Engineer: A tyrosine wedged between two prolines marks the site on our target, a head-closure protein from unclassified Caudoviricetes. The binder is an antibody Fv.

The target sequence: MSRREAKYYRSTFTLWRVTGTDEYGDSSYSEPINMMCQFKQGGSTKYTDARGREFQPQSTIWTELRTLSGDLIELPKFGDLIAIGTSDSPYPIGAYPVATTQINDVAIYDDIPDYMIMTG

The starting heavy and light chains: VH: QVQLVQSGAEVKKPGASVKVSCKASGYTFTTNYLHWVRQAPGQGLEWIGYINPKSGSPYYNQKFKNRVTMTRDTSTSTAYMELSRLRSEDTAVYYCARNSFSYKSKKDGFDIWGQGTTLTVSS VL: DIQMTQSPSSLSASVGDRVTITCKASQSLDLPGQKVLNWYQQKPGKAPKLLIYAASNLQSGVPSRFSGSGSGTDFTLTISPVQAEDFATYYCQQLLSLPYTFGAGTKLELK

Computed backbone of the complex, before any changes:
């Protein structure tokens, strides 16, 4: 059963969206977005990322995609960067790329989807 | 050649305002955050804040929040810092600095600095 | 705010010496895969110059006689051997959280 209310997501993660890539191959990023979540580190299970590559997750994150101020945001994309915890850094220090995302079941206690995000 | 060139020295009275410019050249102005750092005579370095030159969005050290405004003009590749309600303790050299970042190399640092702008605040 | 404590505040050395400067943060600067601690050199009347990023990586163009090390809260800058052009003030900086903060500086003087 996934968490359905902000009070059950007692951890945080920080998202930086990739907003572009310059001609030298360096990416540009959004400002940091602090989100509520539950998470776990690691694991031995292998998964397939959005490009078909096998990976073991650095982190698995469960979230309603709700910011600390209560706003809902769009699902992160493959290659966006996530760090566990709250960060105000303009750059994705200590972050890992989003490898997969999926929508979890929303049926039981509210109509806000619960998402699972794996980094790797 | 990558460089940041700042406006010249200023002498101001308490209560006045100052606006320092920082003109970038040799790189694409909007690709890197610009930071402002000051150094009082004989003292260390104090971070004031930054601006994202692409969006124009600033972030200010709370110490200066009510007195500092950071802006930029992308058509001239120039960042500006304005400090108001000046006090004698605002006497310092003010630097702009480019923040370079690379996710792959883990680089994060101020790799290009302006030459500094000396502000003297005296009655 | 993260406080950065440098020691010593000043030291004297001769050309050829090995010099170690320390920097202590009020909390750990370790992140997954990096340590967000930089070192800068500043000569009188000049802007600071980046020497070391991510605790131990040399900035382009910085001589290999400079090295950085450390983890957690404790970091060091080592200069070996000291050259005539190395007499300057050295600052550490944390980039873990805003506001970014610098150590108070260590002045390296010719003995």
């Amino acid at each position: 059963m996934s968490r359905r209310e902000a009070k059950y997501y007692r951890s945080t993660f920080t998202l930086w969206r990739v907003t572009g890539t310059d001609e030298y191959g360096d990416s540009s990023y959004s400002e940091p977005i602090n989100m509520m979540c539950q998470f776990k580190q690691g694991g031995s299970t292998k998964y397939t990322d959005a490009r078909g590559r096998e990976f073991q997750p650095q982190s698995t994150i469960w979230t309603e995609l709700r910011t600390l101020s209560g706003d809902l945001i769009e699902l992160p994309k493959f290659g966006d960067l996530i760090a566990i915890g709250t960060s105000d850094s303009p750059y994705p220090i200590g972050a890992y790329p989003v490898a997969t995302t999926q929508i979890n079941d929303v049926a039981i206690y509210d109509d806000i989807p619960d998402y699972m995000i794996m980094t790797g | 050649q990558v460089q940041l060139v700042q406006s010249g020295a200023e002498v101001k009275k308490p209560g006045a305002s100052v606006k320092v410019s920082c003109k970038a050249s040799g790189y694409t102005f909007t690709t890197n955050y610009l930071h402002w750092v000051r150094q009082a005579p004989g003292q260390g370095l104090e971070w004031i804040g930054y601006i994202n030159p692409k969006s124009g969005s600033p972030y200010y050290n709370q110490k200066f929040k009510n007195r500092v405004t950071m802006t930029r003009d992308t058509s001239t590749s120039t960042a500006y810092m304005e400090l108001s309600r000046l006090r004698s303790e605002d006497t310092a050299v003010y630097y702009c600095a480019r923040n370079s970042f690379s996710y792959k190399s883990k680089k994060d640092g101020f790799d290009i600095w302006g030459q500094g702008t000396t502000l003297t605040v005296s009655s | 705010d993260i406080q950065m404590t440098q020691s010593p505040s000043s030291l004297s050395a001769s050309v050829g010496d090995r010099v170690t400067i320390t920097c202590k943060a009020s909390q750990s600067l370790d992140l997954p895969g990096q340590k967000v601690l930089n070192w800068y050199q500043q000569k009188p009347g000049k802007a600071p110059k980046l020497l070391i990023y991510a605790a131990s990586n040399l900035q382009s163009g910085v001589p290999s006689r400079f090295s950085g090390s450390g983890s957690g809260t404790d970091f060091t800058l080592t200069i070996s051997p000291v050259q005539a052009e190395d007499f300057a003030t050295y600052y550490c900086q944390q980039l873990l959280s805003l506001p970014y903060t610098f150590g108070a500086g260590t002045k390296l003087e010719l003995k």

Analyst: That tyrosine is target Y91, in a loop running from D88 to A95. Numbering is sequential along each chain and follows no antibody scheme. All the structures and outcomes here are predictions, with no laboratory measurement behind them.

Engineer: What does heavy Y103G, in CDR-H3, do to the starting design?

Analyst: It ranks far worse. The tyrosine rests against target L81 and A95 and hydrogen-bonds to the A95 backbone, while the glycine candidate has no reliable binding pose. Glycine removes the side chain and loosens the loop, and either could matter. The start remains the baseline.

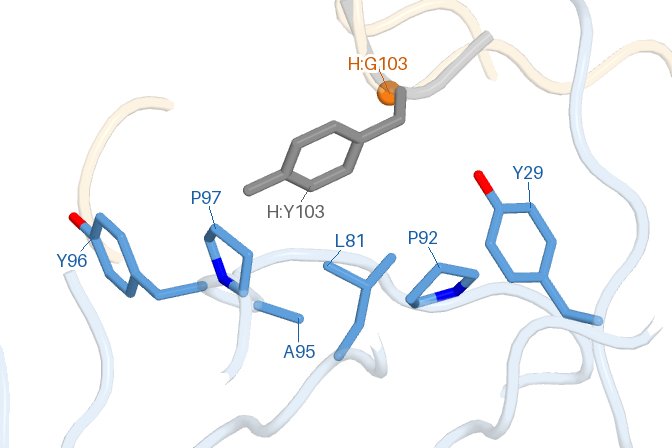
Heavy Y103G is overlaid on the earlier pose near target L81 and A95, with the old residue gray, the new one orange and the target blue. Each close-up shows one of several predicted models, with close polar atoms joined by dashes; the description keeps to bonds found in a majority of the models.

Engineer: How about light P32L and Q34H in CDR-L1, together with light L95I and S97P in CDR-L3?

Analyst: That set is expected to hurt badly. In the baseline, light P32 lies against target Y96, and light Q34 meets target I93 and hydrogen-bonds to the G94 backbone. Light L95 and S97 only graze target I93 and D88, respectively. The candidate cannot be placed with confidence, and no single substitution can take the blame.

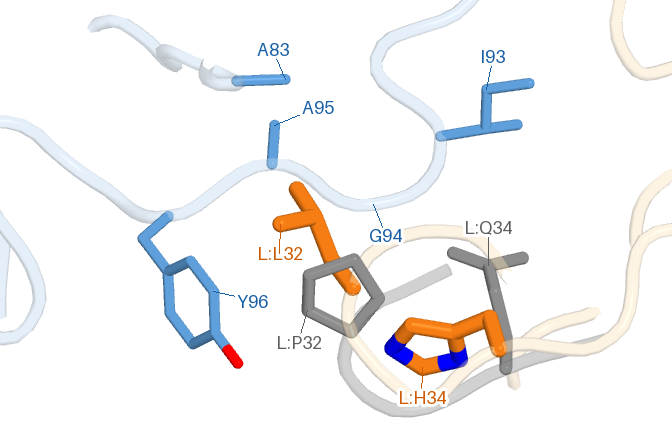
Light P32L and Q34H are overlaid on the earlier pose beside target I93, G94 and Y96.

Engineer: And heavy N32Y, in CDR-H1?

Analyst: It ranks better and becomes the baseline. Asparagine and tyrosine alike only brush target Y91, so the local contacts don't explain the gain. Elsewhere, heavy N52 comes against target E31, which may mean the larger side chain acts indirectly on the neighbouring loops.

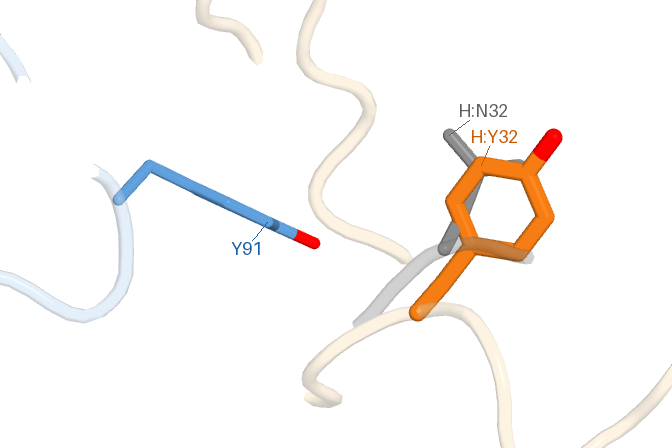
Heavy N32Y is shown with target Y91.

Engineer: What happens with heavy F101K, in CDR-H3?

Analyst: The candidate ranks far worse. The phenylalanine nestles among target Y29, Y91 and P92, and with lysine no dependable pose emerges. A flexible, charged side chain is probably a poor match for that cluster of rings.

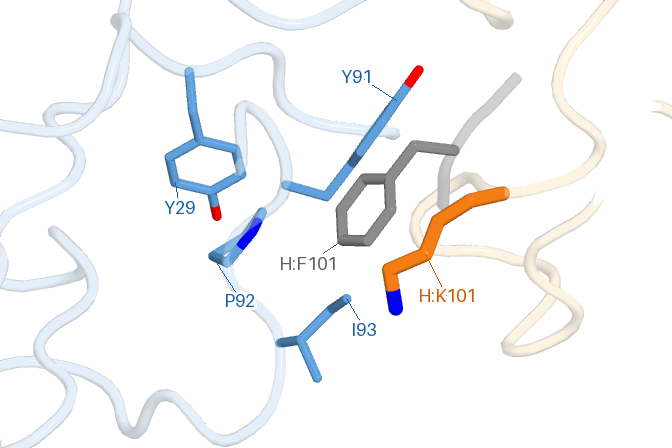
Heavy F101K appears among target Y29, Y91 and P92.

Engineer: And heavy N99W, in the same loop?

Analyst: This is expected to hurt a great deal. The asparagine sits against target Y91 and shares a backbone hydrogen bond with it. Tryptophan leaves the docking uncertain, plausibly because its double ring needs more room than this spot offers.

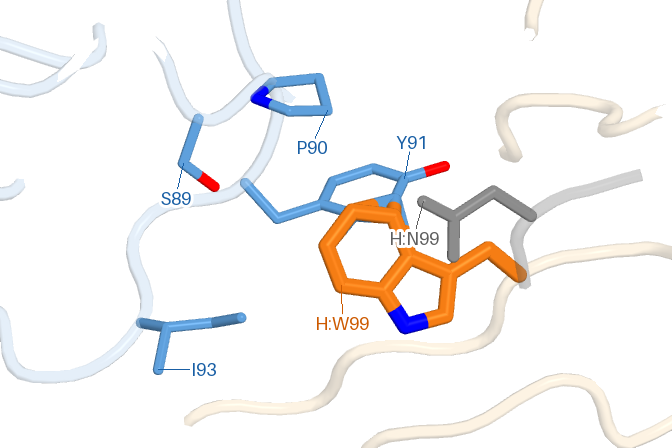
Heavy N99W is drawn near target S89, P90 and Y91.

Engineer: Where does heavy Y59E, in CDR-H2, land?

Analyst: It ranks worse, so the tyrosine stays. Its ring leans on target D88, whereas glutamate makes no lasting contact with the target. Besides giving up that surface, the substitution brings a negative charge near an aspartate, which may repel it.

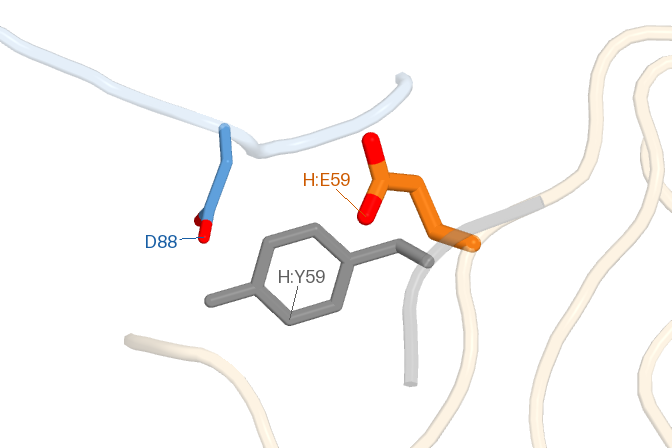
Heavy Y59E is shown beside target D88.

Engineer: What about light P32N, in CDR-L1?

Analyst: It is expected to help greatly, and this candidate is the new baseline. Proline only touches target Y96. Asparagine keeps that contact, reaches target G94 and hydrogen-bonds to its backbone. Glycine leaves its backbone accessible, which probably suits a small polar partner.

The heavy chain adjusts too. Heavy T28 and T31 engage target D22, and heavy T31 also meets target D26. Meanwhile heavy Y50 loses a hydrogen bond to target D88, heavy Y59 leaves that same residue, and heavy S102 loses its bond to target D26. The benefit may therefore not be purely local.

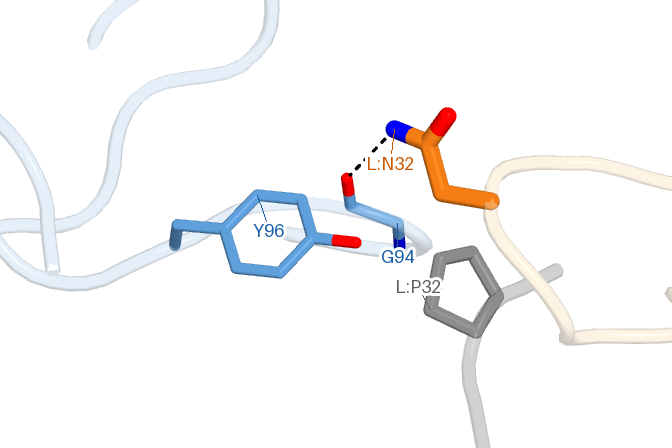
Light P32N is shown with target G94 and Y96.

Engineer: And light N32Y at that same position?

Analyst: It ranks far worse, and asparagine is kept. The contacts with target G94 and Y96 give way to a complex with no trustworthy pose. Tyrosine is likely too long to reproduce that close approach to the backbone.

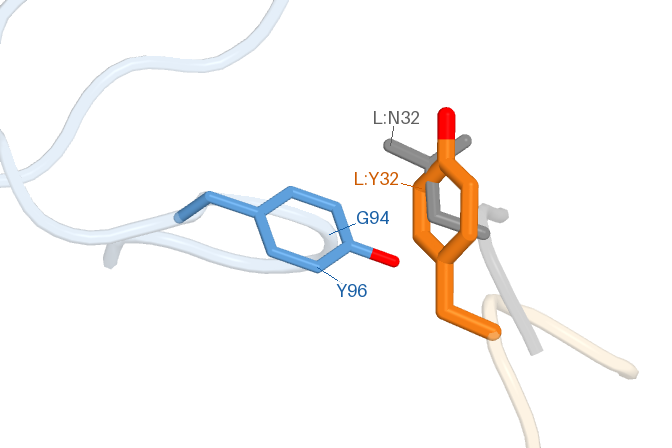
Light N32Y is shown with target G94 and Y96.

Engineer: How does light Q34W, also in CDR-L1, fare?

Analyst: It ranks about level, so the baseline stands. Glutamine's hydrogen bond to the target G94 backbone is exchanged for a broad ring lying over I93 and G94. Heavy T28 and T31 also lose their contacts around target D22 and D26. The gains and losses seem to cancel.

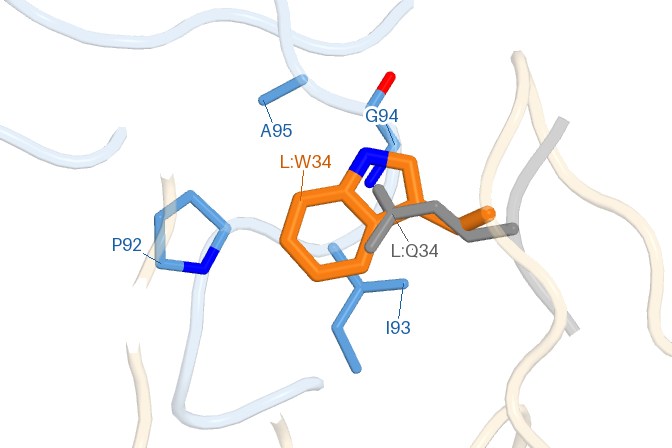
Light Q34W appears beside target I93 and G94.

Engineer: What does heavy F101V do in CDR-H3?

Analyst: It is expected to hurt severely. Phenylalanine's fit among target Y29, Y91 and P92 is again replaced by an unresolved pose. Since valine and lysine both do poorly, charge cannot be the whole explanation. The position seems to need the reach and flat face of a ring.

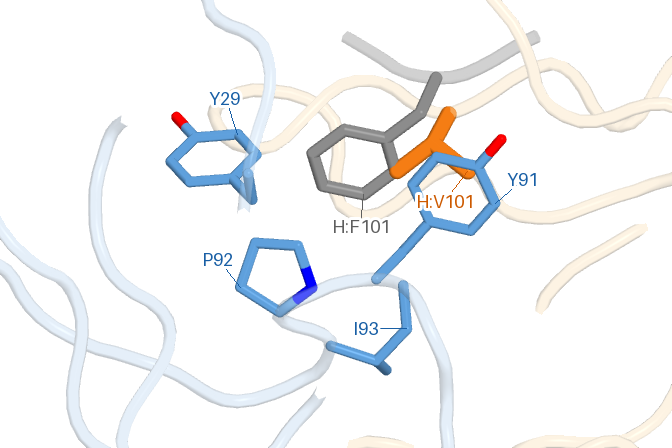
Heavy F101V appears among target Y29, Y91 and P92.

Engineer: And light Y100F, in CDR-L3?

Analyst: It is expected to make little difference and isn't carried forward. Either ring contacts target P90, and phenylalanine adds Y91. Heavy Y33 gains hydrogen bonds to target Y29 and E31, while heavy Y33 and N99 lose backbone bonds with target Y91, and heavy S55 loses its bond to target E31. The hydroxyl of light Y100 looks dispensable.

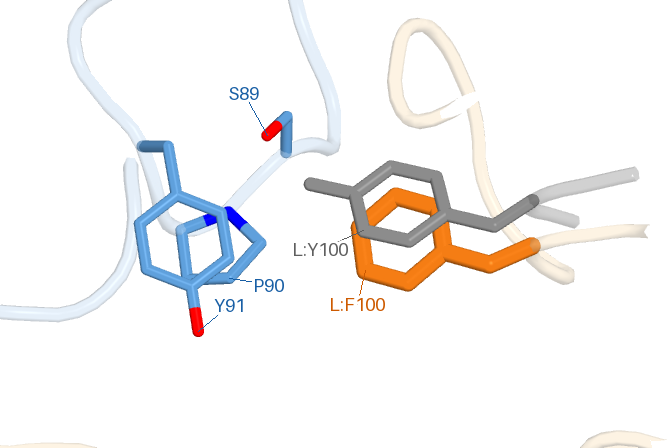
Light Y100F is drawn near target P90 and Y91.

Engineer: Suppose we combine heavy Y50W in CDR-H2, heavy S100R and D108A in CDR-H3, and light Q34W?

Analyst: That candidate ranks better and takes over as the baseline. Heavy S100 has no stable partner, but arginine lies along target Y24 and forms a salt bridge with D26. Heavy W50 keeps the tyrosine's contact with target P90. Heavy A108 gives up the aspartate's contact with target I93, while light W34 trades glutamine's backbone bond for cover over target I93 and G94.

The pose also shifts, with heavy Y32 engaging target D22 and Y24 as heavy T28 and T31 lose earlier contacts in that area. A positive charge beside this acidic stretch is an appealing explanation, but only light Q34W has a result on its own, and that is neutral. The credit belongs to the group.

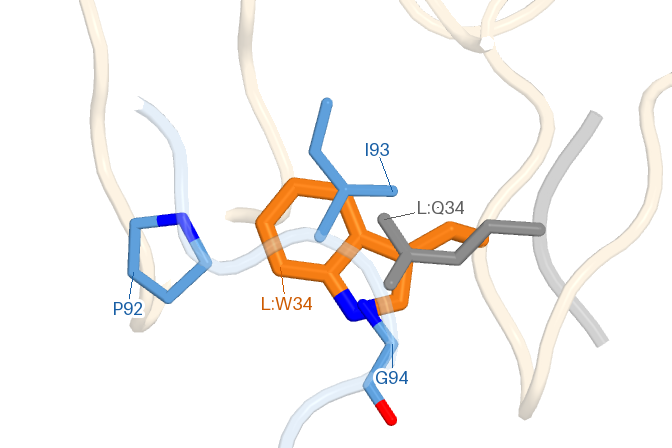
Light Q34W is shown with target P92, I93 and G94.

Engineer: What about heavy R100K, Y103L and K104R, all in CDR-H3, plus light W34F?

Analyst: Together they are expected to hurt, so none is kept. Heavy K100 forms salt bridges with target D22 and D26 but lacks arginine's contact with Y24. Heavy L103 retains target L81 while losing Y29 and A95, including the backbone bond. Heavy 104 only skims the area of target D26 either way, and light F34 covers target I93 without G94.

Heavy Y33 gains bonds to the backbone of target Y29 through E31, but heavy Y32 and R98 let go of target Y24, and light N32 loses its bond to target G94. Thinner coverage by the smaller side chains may be the cause, though their effects can't be separated.

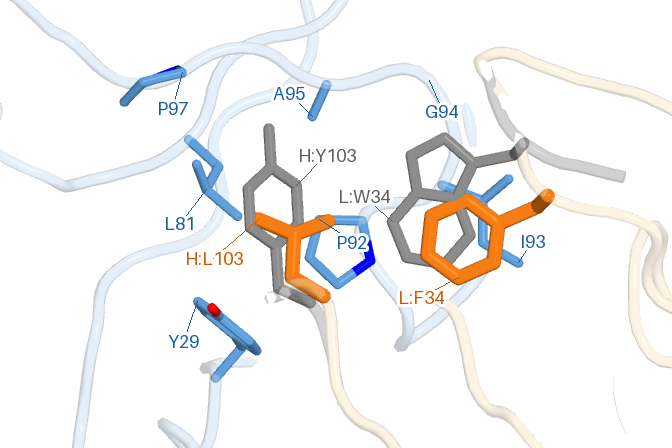
Heavy Y103L and light W34F are shown with target Y29, L81, I93, G94 and A95.

Engineer: And heavy T28V, in CDR-H1?

Analyst: The ranking is essentially unchanged, and threonine stays. It shares a backbone hydrogen bond with target E23, which the similarly sized valine hardly reaches. That bond apparently contributes little.

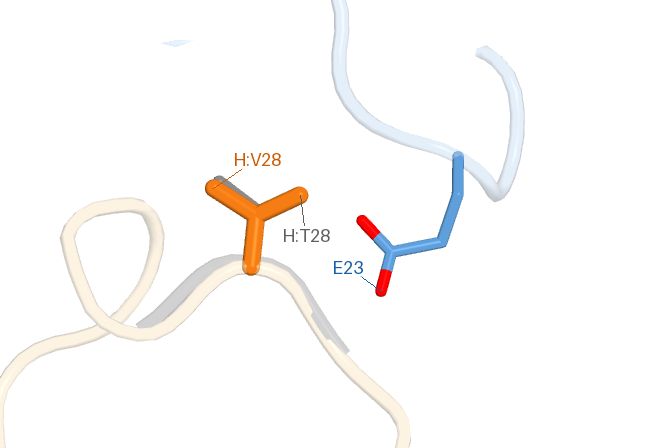
Heavy T28V is shown beside target E23.

Engineer: How do heavy Y33F in CDR-H1 and S102Y in CDR-H3 fare alongside light N32H and L95I?

Analyst: They rank worse, leaving the baseline in place. Heavy F33 keeps target P90 and Y91 and adds S30 and E31. Heavy Y102 rests against target D26 without serine's hydrogen bond. Light H32 preserves asparagine's contacts, and light 95 stays at the fringe of target I93.

Elsewhere, heavy W50 gains target E31, P32 and D88, but heavy Y32 and R98 lose target Y24, and light W34 loses target G94. With changes in both directions, the contacts don't single out a cause.

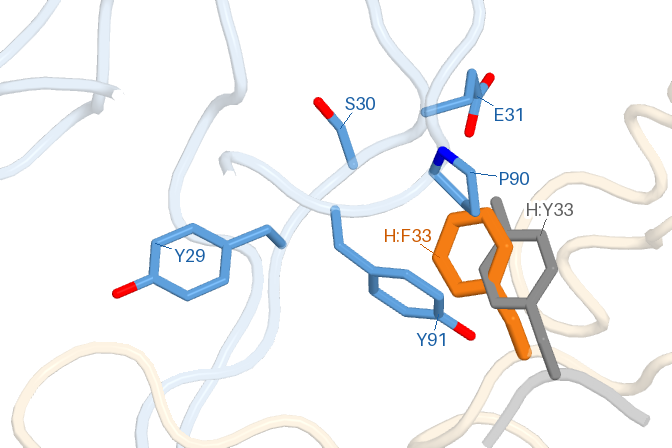
Heavy Y33F is drawn with target S30, E31, P90 and Y91.

Engineer: Which design comes out best overall?

Analyst: The one carrying heavy N32Y, Y50W, S100R and D108A with light P32N and Q34W. It ranks far better than the start, and its interface is predicted with confidence.

Its sequence: VH: QVQLVQSGAEVKKPGASVKVSCKASGYTFTTYYLHWVRQAPGQGLEWIGWINPKSGSPYYNQKFKNRVTMTRDTSTSTAYMELSRLRSEDTAVYYCARNRFSYKSKKAGFDIWGQGTTLTVSS VL: DIQMTQSPSSLSASVGDRVTITCKASQSLDLNGWKVLNWYQQKPGKAPKLLIYAASNLQSGVPSRFSGSGSGTDFTLTISPVQAEDFATYYCQQLLSLPYTFGAGTKLELK

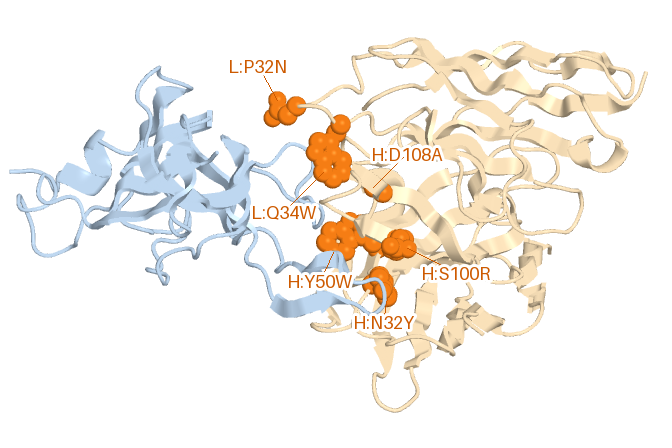
The final complex shows the target in pale blue and the binder in pale orange, with side chains that differ from the start as orange spheres.

Engineer: So what does this target want from a binder?

Analyst: The predictions favor aromatic rings in CDR-H3: heavy F101 among target Y29, Y91 and P92, and heavy Y103 across target L81 and A95. Heavy Y33 and W50 add rings around target P90, and tyrosine is preferred to asparagine at heavy 32.

Close to the target loop, they favor compact polar side chains, with heavy N99 at target Y91 and light N32 at the target G94 backbone. Light L31, W34 and V36 give target I93 a hydrophobic cover. At the acidic stretch, heavy R100 and S102 pair with target D26, though the support for both comes only from combined substitutions.

Light 100 tolerates phenylalanine, and heavy 28 tolerates valine. The predictions argue against removing the rings at heavy 101 or 103, putting large aromatics at heavy 99 or light 32, and placing an acid at heavy 59 opposite target D88.